Substitutions in a minibinder against a GatB/YqeY domain

A methionine lay at the centre of a helical face on the target, a bacterial GatB/YqeY domain-containing protein, with nonpolar side chains beside it and charged ones around the rim. The binder was a helical protein of 76 residues. All structures and outcomes described here came from computation, and no affinity was measured.

Target sequence: MGLKERLQEDLKAAMRAGDEPRKTAIRMALLAIRMAEVEAARPLSEDEILRVLQNEVKRRRETLEELERANRPDRLMAERAELEALLAYLPQPLTREEIEAMAREVIAEIGATSPAQLGEVMKRLMPRVRGRADGREVQEIVRRLLTEAAS

Starting binder: DIIDLLEKALDLQSEILKSGSPEFPEEVRGLLSEIMSLIRQIAAGEGDIEEKVARLKKLRREARRALKKHRAKESS

Here is the predicted structure of the unmutated complex.
């Protein structure tokens, strides 16, 4: 069963359960898939659907950051629940330890020794972690490792 | 319900595109492009949502009128 079909079936379950954050998240995910299908004038592949969901997650993380700055705790809880509901459809996120291990591998491959090489490391590492890790978190880990290597 | 509006707007968009006549007026194709842009902006929460929702409703009505006029021409 593909991701689109899973979302459609899970929408029915969320409606029956009265799970409003899950219902909203799934409806918006299906809407995003439909928008992309209309623009492509064809059904999306599983990879394309996955990419659409990854973009939705990215956008919702940005919204969470805005809500945290605005001190809106009522909206923050709902937005977090919606984000968590979407994450269930993506490949399992990498742990911080897994990201660090992958970053150390790339640093060693490049021979990177200073924070000046952050961009070079990120360029090599990001394709390997796309969809499973937050780019900001990856960048923070890489910067820390490069700083440690320079000292 | 904003999500219902967006779903209905996409239904209309899909209907028009699937009927896919190269004979559609440029006016209709321009409306479809603007409708899609508004759907995307509203879904992303960009800018004045209330204003964009009102604009989207107006454009949907215009697109329906243009389609109805076009189909009447094809029937005669």
């Amino acid at each position: 069963m593909g991701l689109k079909e899973r979302l459609q079936e899970d929408l029915k379950a969320a409606m029956r359960a009265g799970d409003e954050p899950r219902k909203t998240a799934i409806r918006m995910a299906l809407l995003a898939i439909r928008m992309a299908e209309v623009e492509a004038a064809r059904p999306l592949s599983e990879d394309e659907i996955l990419r659409v969901l990854q973009n939705e997650v990215k956008r919702r993380r940005e919204t969470l950051e805005e809500l945290e700055r605005a001190n809106r705790p009522d909206r923050l809880m709902a937005e977090r629940a919606e984000l968590e509901a979407l994450l269930a459809y993506l490949p399992q996120p990498l742990t911080r330890e897994e990201i660090e291990a992958m970053a150390r591998e790339v640093i060693a491959e490049i021979g990177a020794t200073s924070p000046a090489q952050l961009g070079e490391v990120m360029k090599r590492l990001m394709p390997r972690v796309r969809g499973r890790a937050d780019g900001r978190e990856v960048q923070e880990i890489v910067r820390r490792l490069l700083t440690e290597a320079a000292s | 319900d904003i999500i219902d509006l967006l779903e209905k707007a996409l239904d209309l968009q899909s209907e028009i595109l699937k009927s896919g006549s190269p004979e559609f007026p440029e006016e209709v194709r321009g409306l479809l492009s603007e409708i899609m842009s508004l759907i995307r902006q509203i879904a992303a929460g960009e800018g004045d949502i209330e204003e964009k929702v009102a604009r989207l409703k107006k454009l949907r009505r215009e697109a329906r009128r243009a389609l109805k006029k076009h189909r009447a021409k094809e029937s005669s």

That methionine, M35, formed a greasy strip with target M28, L31 and V38. The binder covered it with I3, L6 and L10 from its first helix and M36 and I39 from its second. At the rim, binder D1, D4 and E7 formed salt bridges with target R27, binder D11 with target R34, and binder R40 with target E39. Each step below was compared with the parent sequence, the best design up to that point.

The first step, L6F/E7D/A44G, gave a large predicted loss, and the binder could no longer be placed reliably. L6 had rested against target L31, where a rigid ring may fit poorly. Aspartate also shortened the reach toward target R27, and glycine tends to weaken helices, so the cause was ambiguous.

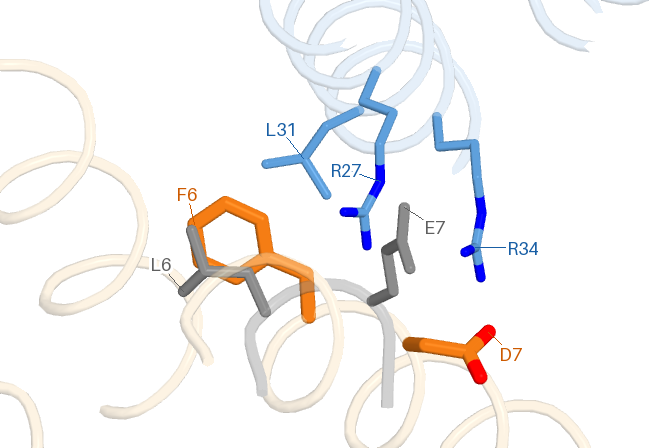
L6F/E7D overlaid on the parent pose near target R27, L31 and R34, with old side chains gray, new ones orange and target residues blue. Dashes in these pictures mark polar contacts in a single prediction; the discussion ignores those that don't recur across predictions.

D11P/M36Q was computed to be strongly unfavorable and yielded no dependable complex. Proline removed the charge facing target R34 and probably distorted the first helix. Glutamine put a polar amide where methionine had covered target M35 and V38.

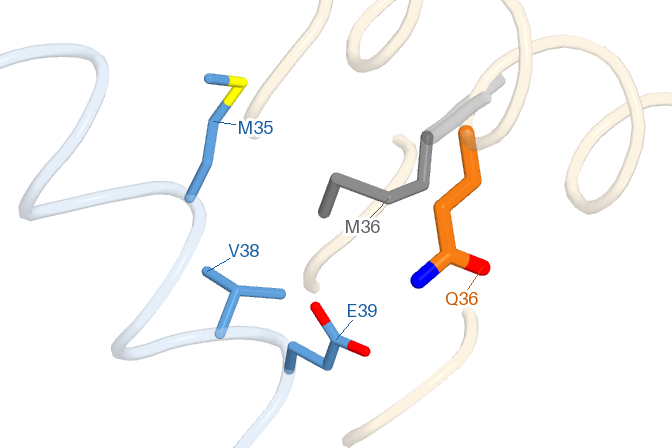
M36Q beside target M35, V38 and E39.

With L6M/S19V/I39V, the modelled interface was about as good as before. M6 reached target M28 as well as L31, V39 still met target M35, and position 19 stayed out of contact. Elsewhere, binder D4 lost its salt bridge and L10 and M36 lost some packing, perhaps offsetting any benefit. The parent was kept.

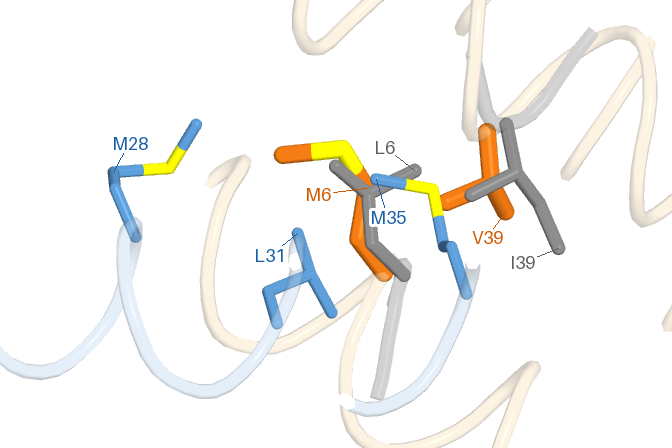
L6M/I39V beside target M28, L31 and M35.

A large predicted loss followed D4K/L10D/R60I, leaving the binding geometry uncertain. L10 had lain across target L31, R34 and M35, where burying a carboxylate would be costly. K4 also brought positive charge toward target R27, while binder position 60 had been away from the interface.

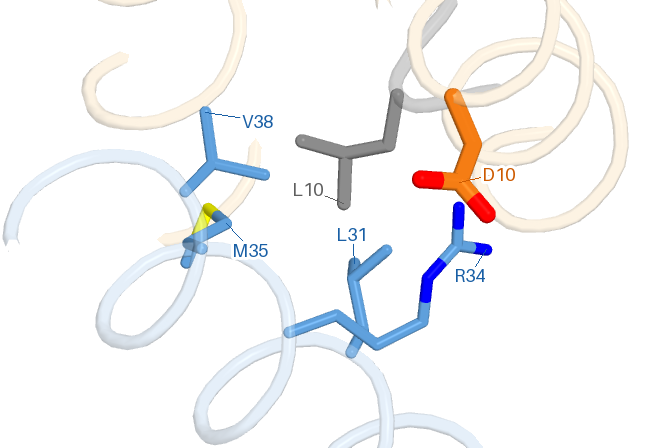
L10D overlaid on the parent pose near target L31, R34, M35 and V38.

L6M/R40K/A43T was computed to be roughly neutral and was not adopted. M6 stayed against target L31, and K40 kept the salt bridge to target E39 while touching M35. Like alanine, T43 hydrogen-bonded through its backbone to target R59, and it also reached M28. Binder D4 and M36 again gave up contacts.

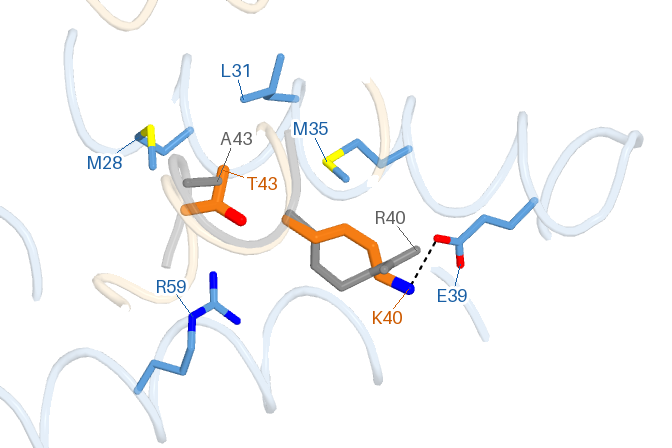
A43T/R40K beside target M28, L31, M35, E39 and R59.

The modelled interface deteriorated sharply with D1L/L6E, and no credible pose emerged. One substitution removed an acid paired with target R27, and the other set an acid against nonpolar target L31. Either could have been responsible.

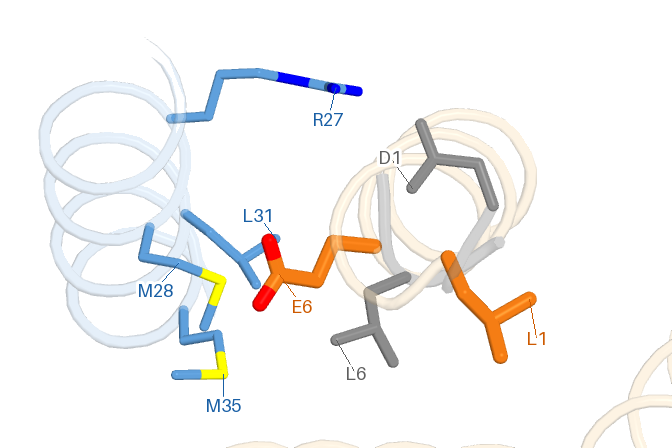
L6E/D1L overlaid on the parent pose near target R27, M28, L31 and M35.

D4E/D11E/A43H produced a predicted gain and became the parent sequence. Where alanine had offered a backbone hydrogen bond, H43 lay against target M28, L31 and M35 and hydrogen-bonded to both R59 and the backbone of M28. E11 kept the bridge to target R34, which binder S14 now also engaged, whereas E4 only grazed target R27. Histidine, a flat ring with polar nitrogens, seemed well suited to this boundary between greasy and charged surface, although its contribution was not isolated.

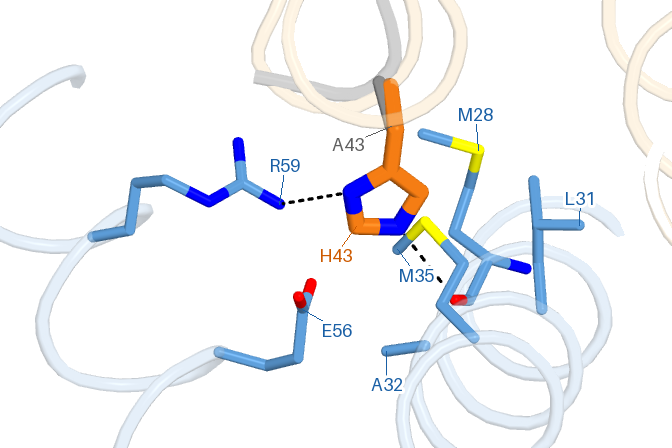
A43H among target M28, L31, A32, M35, E56 and R59.

I39D/H43Y brought a large predicted loss. Tyrosine preserved the ring's packing and its bond to the target M28 backbone, and hydrogen-bonded to target E56 instead of R59. D39, however, scarcely touched target M35, and binder M36 lost that residue too. A charge beside the central methionine was the likelier culprit, leaving the merit of tyrosine unresolved.

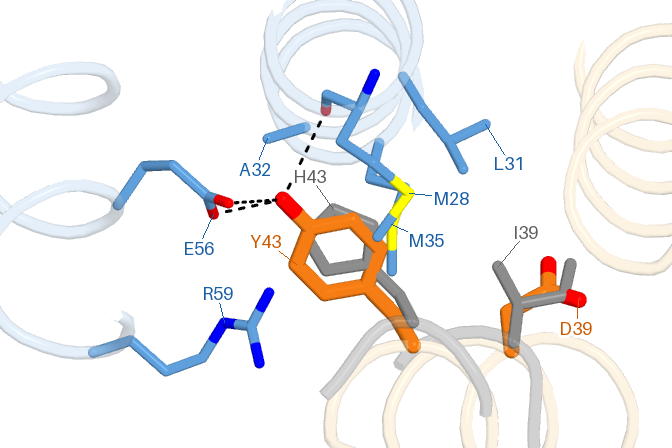
H43Y/I39D near target M28, L31, M35, E56 and R59.

Under I3Q/L17M, the modelled interface deteriorated greatly and the binder adopted a different pose. I3 had lain against target R27 and M28, whereas Q3 met K23 and hydrogen-bonded to T24 and R27. M17 reached target E37 and V38. The new hydrogen bonds apparently did not replace the nonpolar cover over target M28.

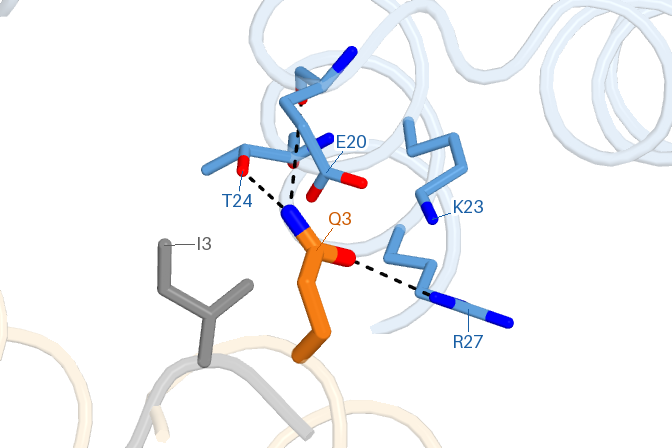
I3Q near target K23, T24 and R27, with the old binder overlaid on the new pose.

S14A/R40K/R64K was computed to be favorable, and all three substitutions were carried forward. K40 retained the salt bridge to target E39, A14 gave up the hydrogen bond to target R34, and K64 remained outside the interface. Binder M36 also lost some packing. The contacts did not explain the gain, though alanine may have helped by favoring helix formation.

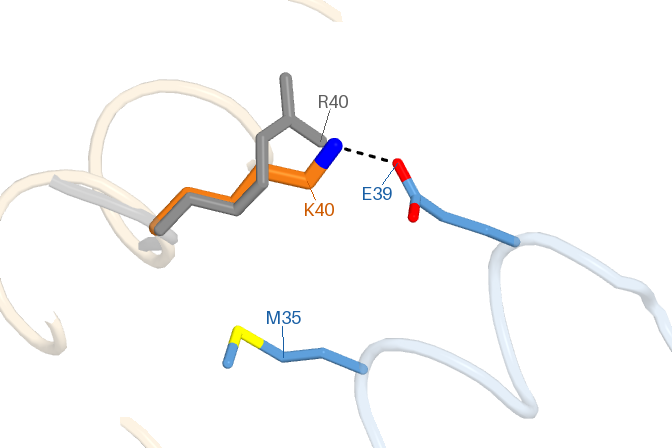
R40K beside target M35 and E39.

The step E7L/E11D/M36L gave a predicted loss. L7 traded the salt bridge with target R27 for packing against L31 and R34, while D11 still paired with target R34. L36 no longer reached target V38, and binder H43 lost its hold on target M28. Fresh contacts from binder Q13 and K40 evidently did not compensate.

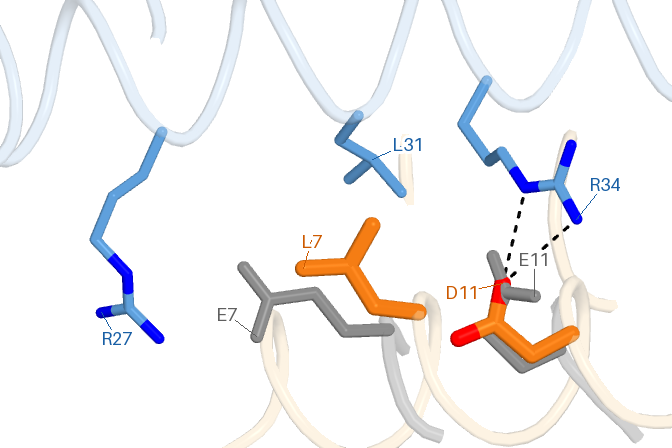
E7L/E11D beside target R27, L31 and R34.

D1I/L17G was computed to be highly unfavorable. Isoleucine abandoned the salt bridge to target R27, glycine lost a faint contact with target V38, and binder E11 separated from target R34. The first helix had thus lost charge pairing at separate points, and glycine may have loosened it further.

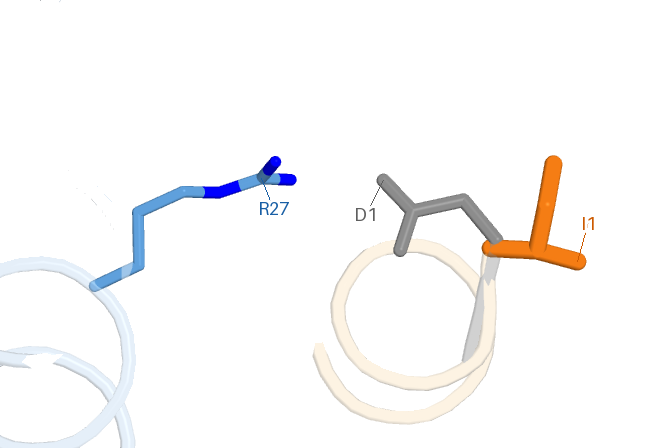
D1I near target R27.

With L17I/I39V/E51A, the modelled interface deteriorated. I17 sat more closely against target V38, V39 still touched target M35, and position 51 made no contact. The bridge from binder E11 to target R34 disappeared again. Since I39V had appeared in a neutral step, that lost bridge was a plausible explanation.

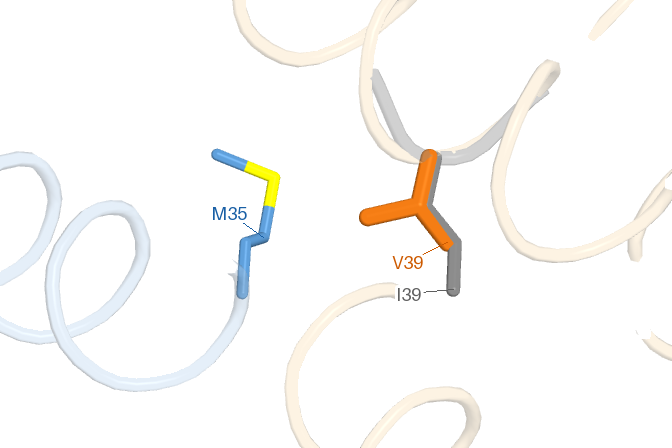
I39V beside target M35.

E4N/L6M left the predicted outcome essentially unchanged, so the parent stood. Asparagine, like glutamate, only brushed target R27, suggesting that the charge at binder position 4 was dispensable. M6 took over the contact with target L31, and binder M36 regained target M35.

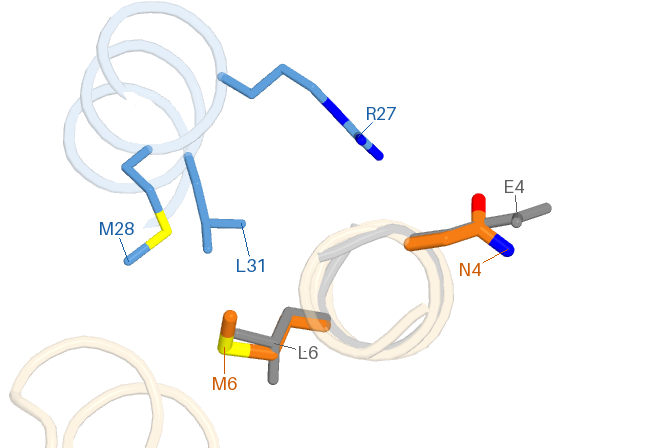
L6M/E4N beside target R27, M28 and L31.

For L17A/M36D, the predicted loss was large. Neither new side chain touched the target, leaving its V38 without either former neighbor. Binder L10 also lost that valine, K40 lost its salt bridge, and H43 lost its bond to the target M28 backbone. A short acid was probably a poor replacement for methionine on this greasy patch.

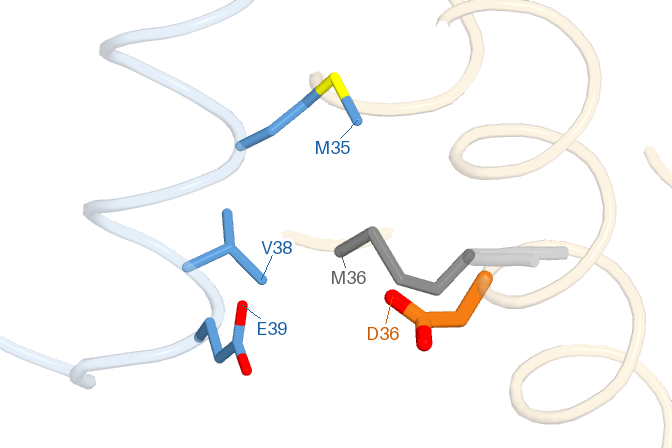
M36D near target M35, V38 and E39.

E4W/L6D/L10D was computed to be severely unfavorable, with no trustworthy placement of the binder. The leucines had covered target L31, M35 and V38 between them. Aspartates there would have to shed water against largely nonpolar surface, a likely penalty whatever tryptophan did at the rim.

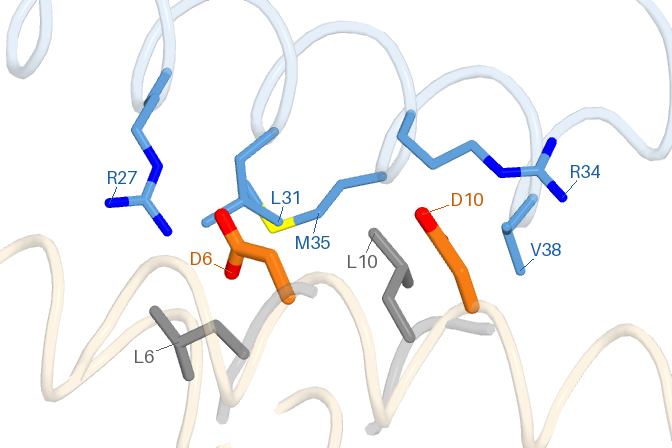
L10D/L6D overlaid on the parent pose near target R27, L31, R34, M35 and V38.

The modelled interface improved with L6M/Q13L, which became the new parent. M6 spanned target M28 and L31, where leucine had met only L31, and binder M36 recovered target M35. L13 made no lasting contact, although glutamine had grazed target V38. Because L6M had previously appeared only in neutral steps, methionine alone could not be credited, and L13 may have helped indirectly.

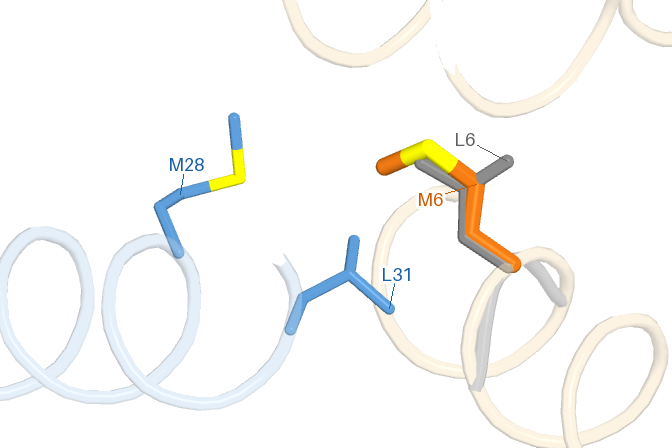
L6M beside target M28 and L31.

K40N/A44I caused a large predicted loss. N40 hydrogen-bonded to target R59 in place of the salt bridge to E39, and I44 skimmed target T63 rather than R59. The binder shifted, bringing its L32 onto target M35, V38 and E39, while its L10 and M36 left that valine and H43 lost its backbone partner. A long basic side chain at position 40 may have helped hold the helices in register.

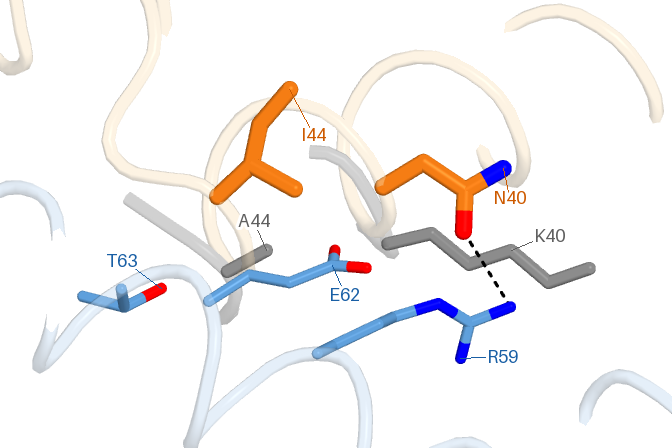
K40N/A44I near target R59, E62 and T63, with the old binder overlaid on the new pose.

E4Q/M6Y/H43E was computed to be very unfavorable, and the complex could not be modelled convincingly. H43 had covered target M28, L31 and M35 and by now hydrogen-bonded to E56 as well as R59. Glutamate removed that ring and placed like charge near target E56. Tyrosine may also have crowded target M28 and L31, while Q4 altered only a marginal contact.

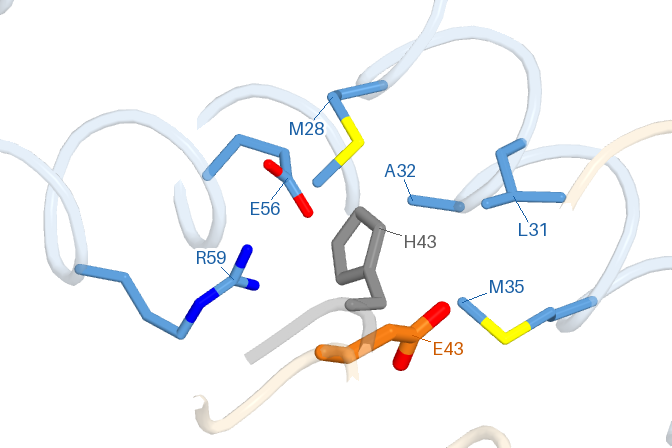
H43E overlaid on the parent pose near target M28, L31, M35, E56 and R59.

The best design overall was therefore the one obtained with L6M/Q13L. It carried D4E/L6M/D11E/Q13L/S14A/R40K/A43H/R64K, had a confidently modelled interface, and represented a large predicted gain over the start.

Final binder: DIIELMEKALELLAEILKSGSPEFPEEVRGLLSEIMSLIKQIHAGEGDIEEKVARLKKLRREAKRALKKHRAKESS

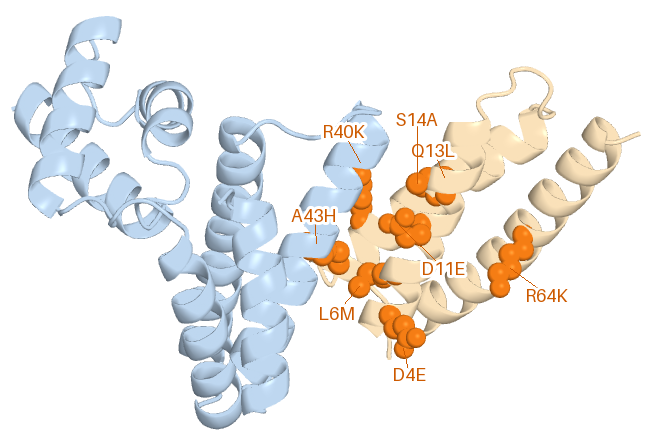
The final complex, with the target pale blue, the binder pale orange and side chains that differ from the start shown as orange spheres.

Taken together, the predictions favored aliphatic cover over target M28, L31, M35 and V38, supplied by binder I3, methionine or leucine at 6, L10, M36 and I39. They favored histidine at binder position 43, where packing and hydrogen bonding were both available. At the rim they preferred acids at binder positions 1 and 7 for target R27, an acid at 11 for target R34, and lysine or arginine at 40 for target E39, while position 4 was more permissive. The choices to avoid, all inferred from combined substitutions, were charged or polar groups on the greasy strip, aromatic rings at binder position 6, proline or glycine within the helices, and removal of the rim charges.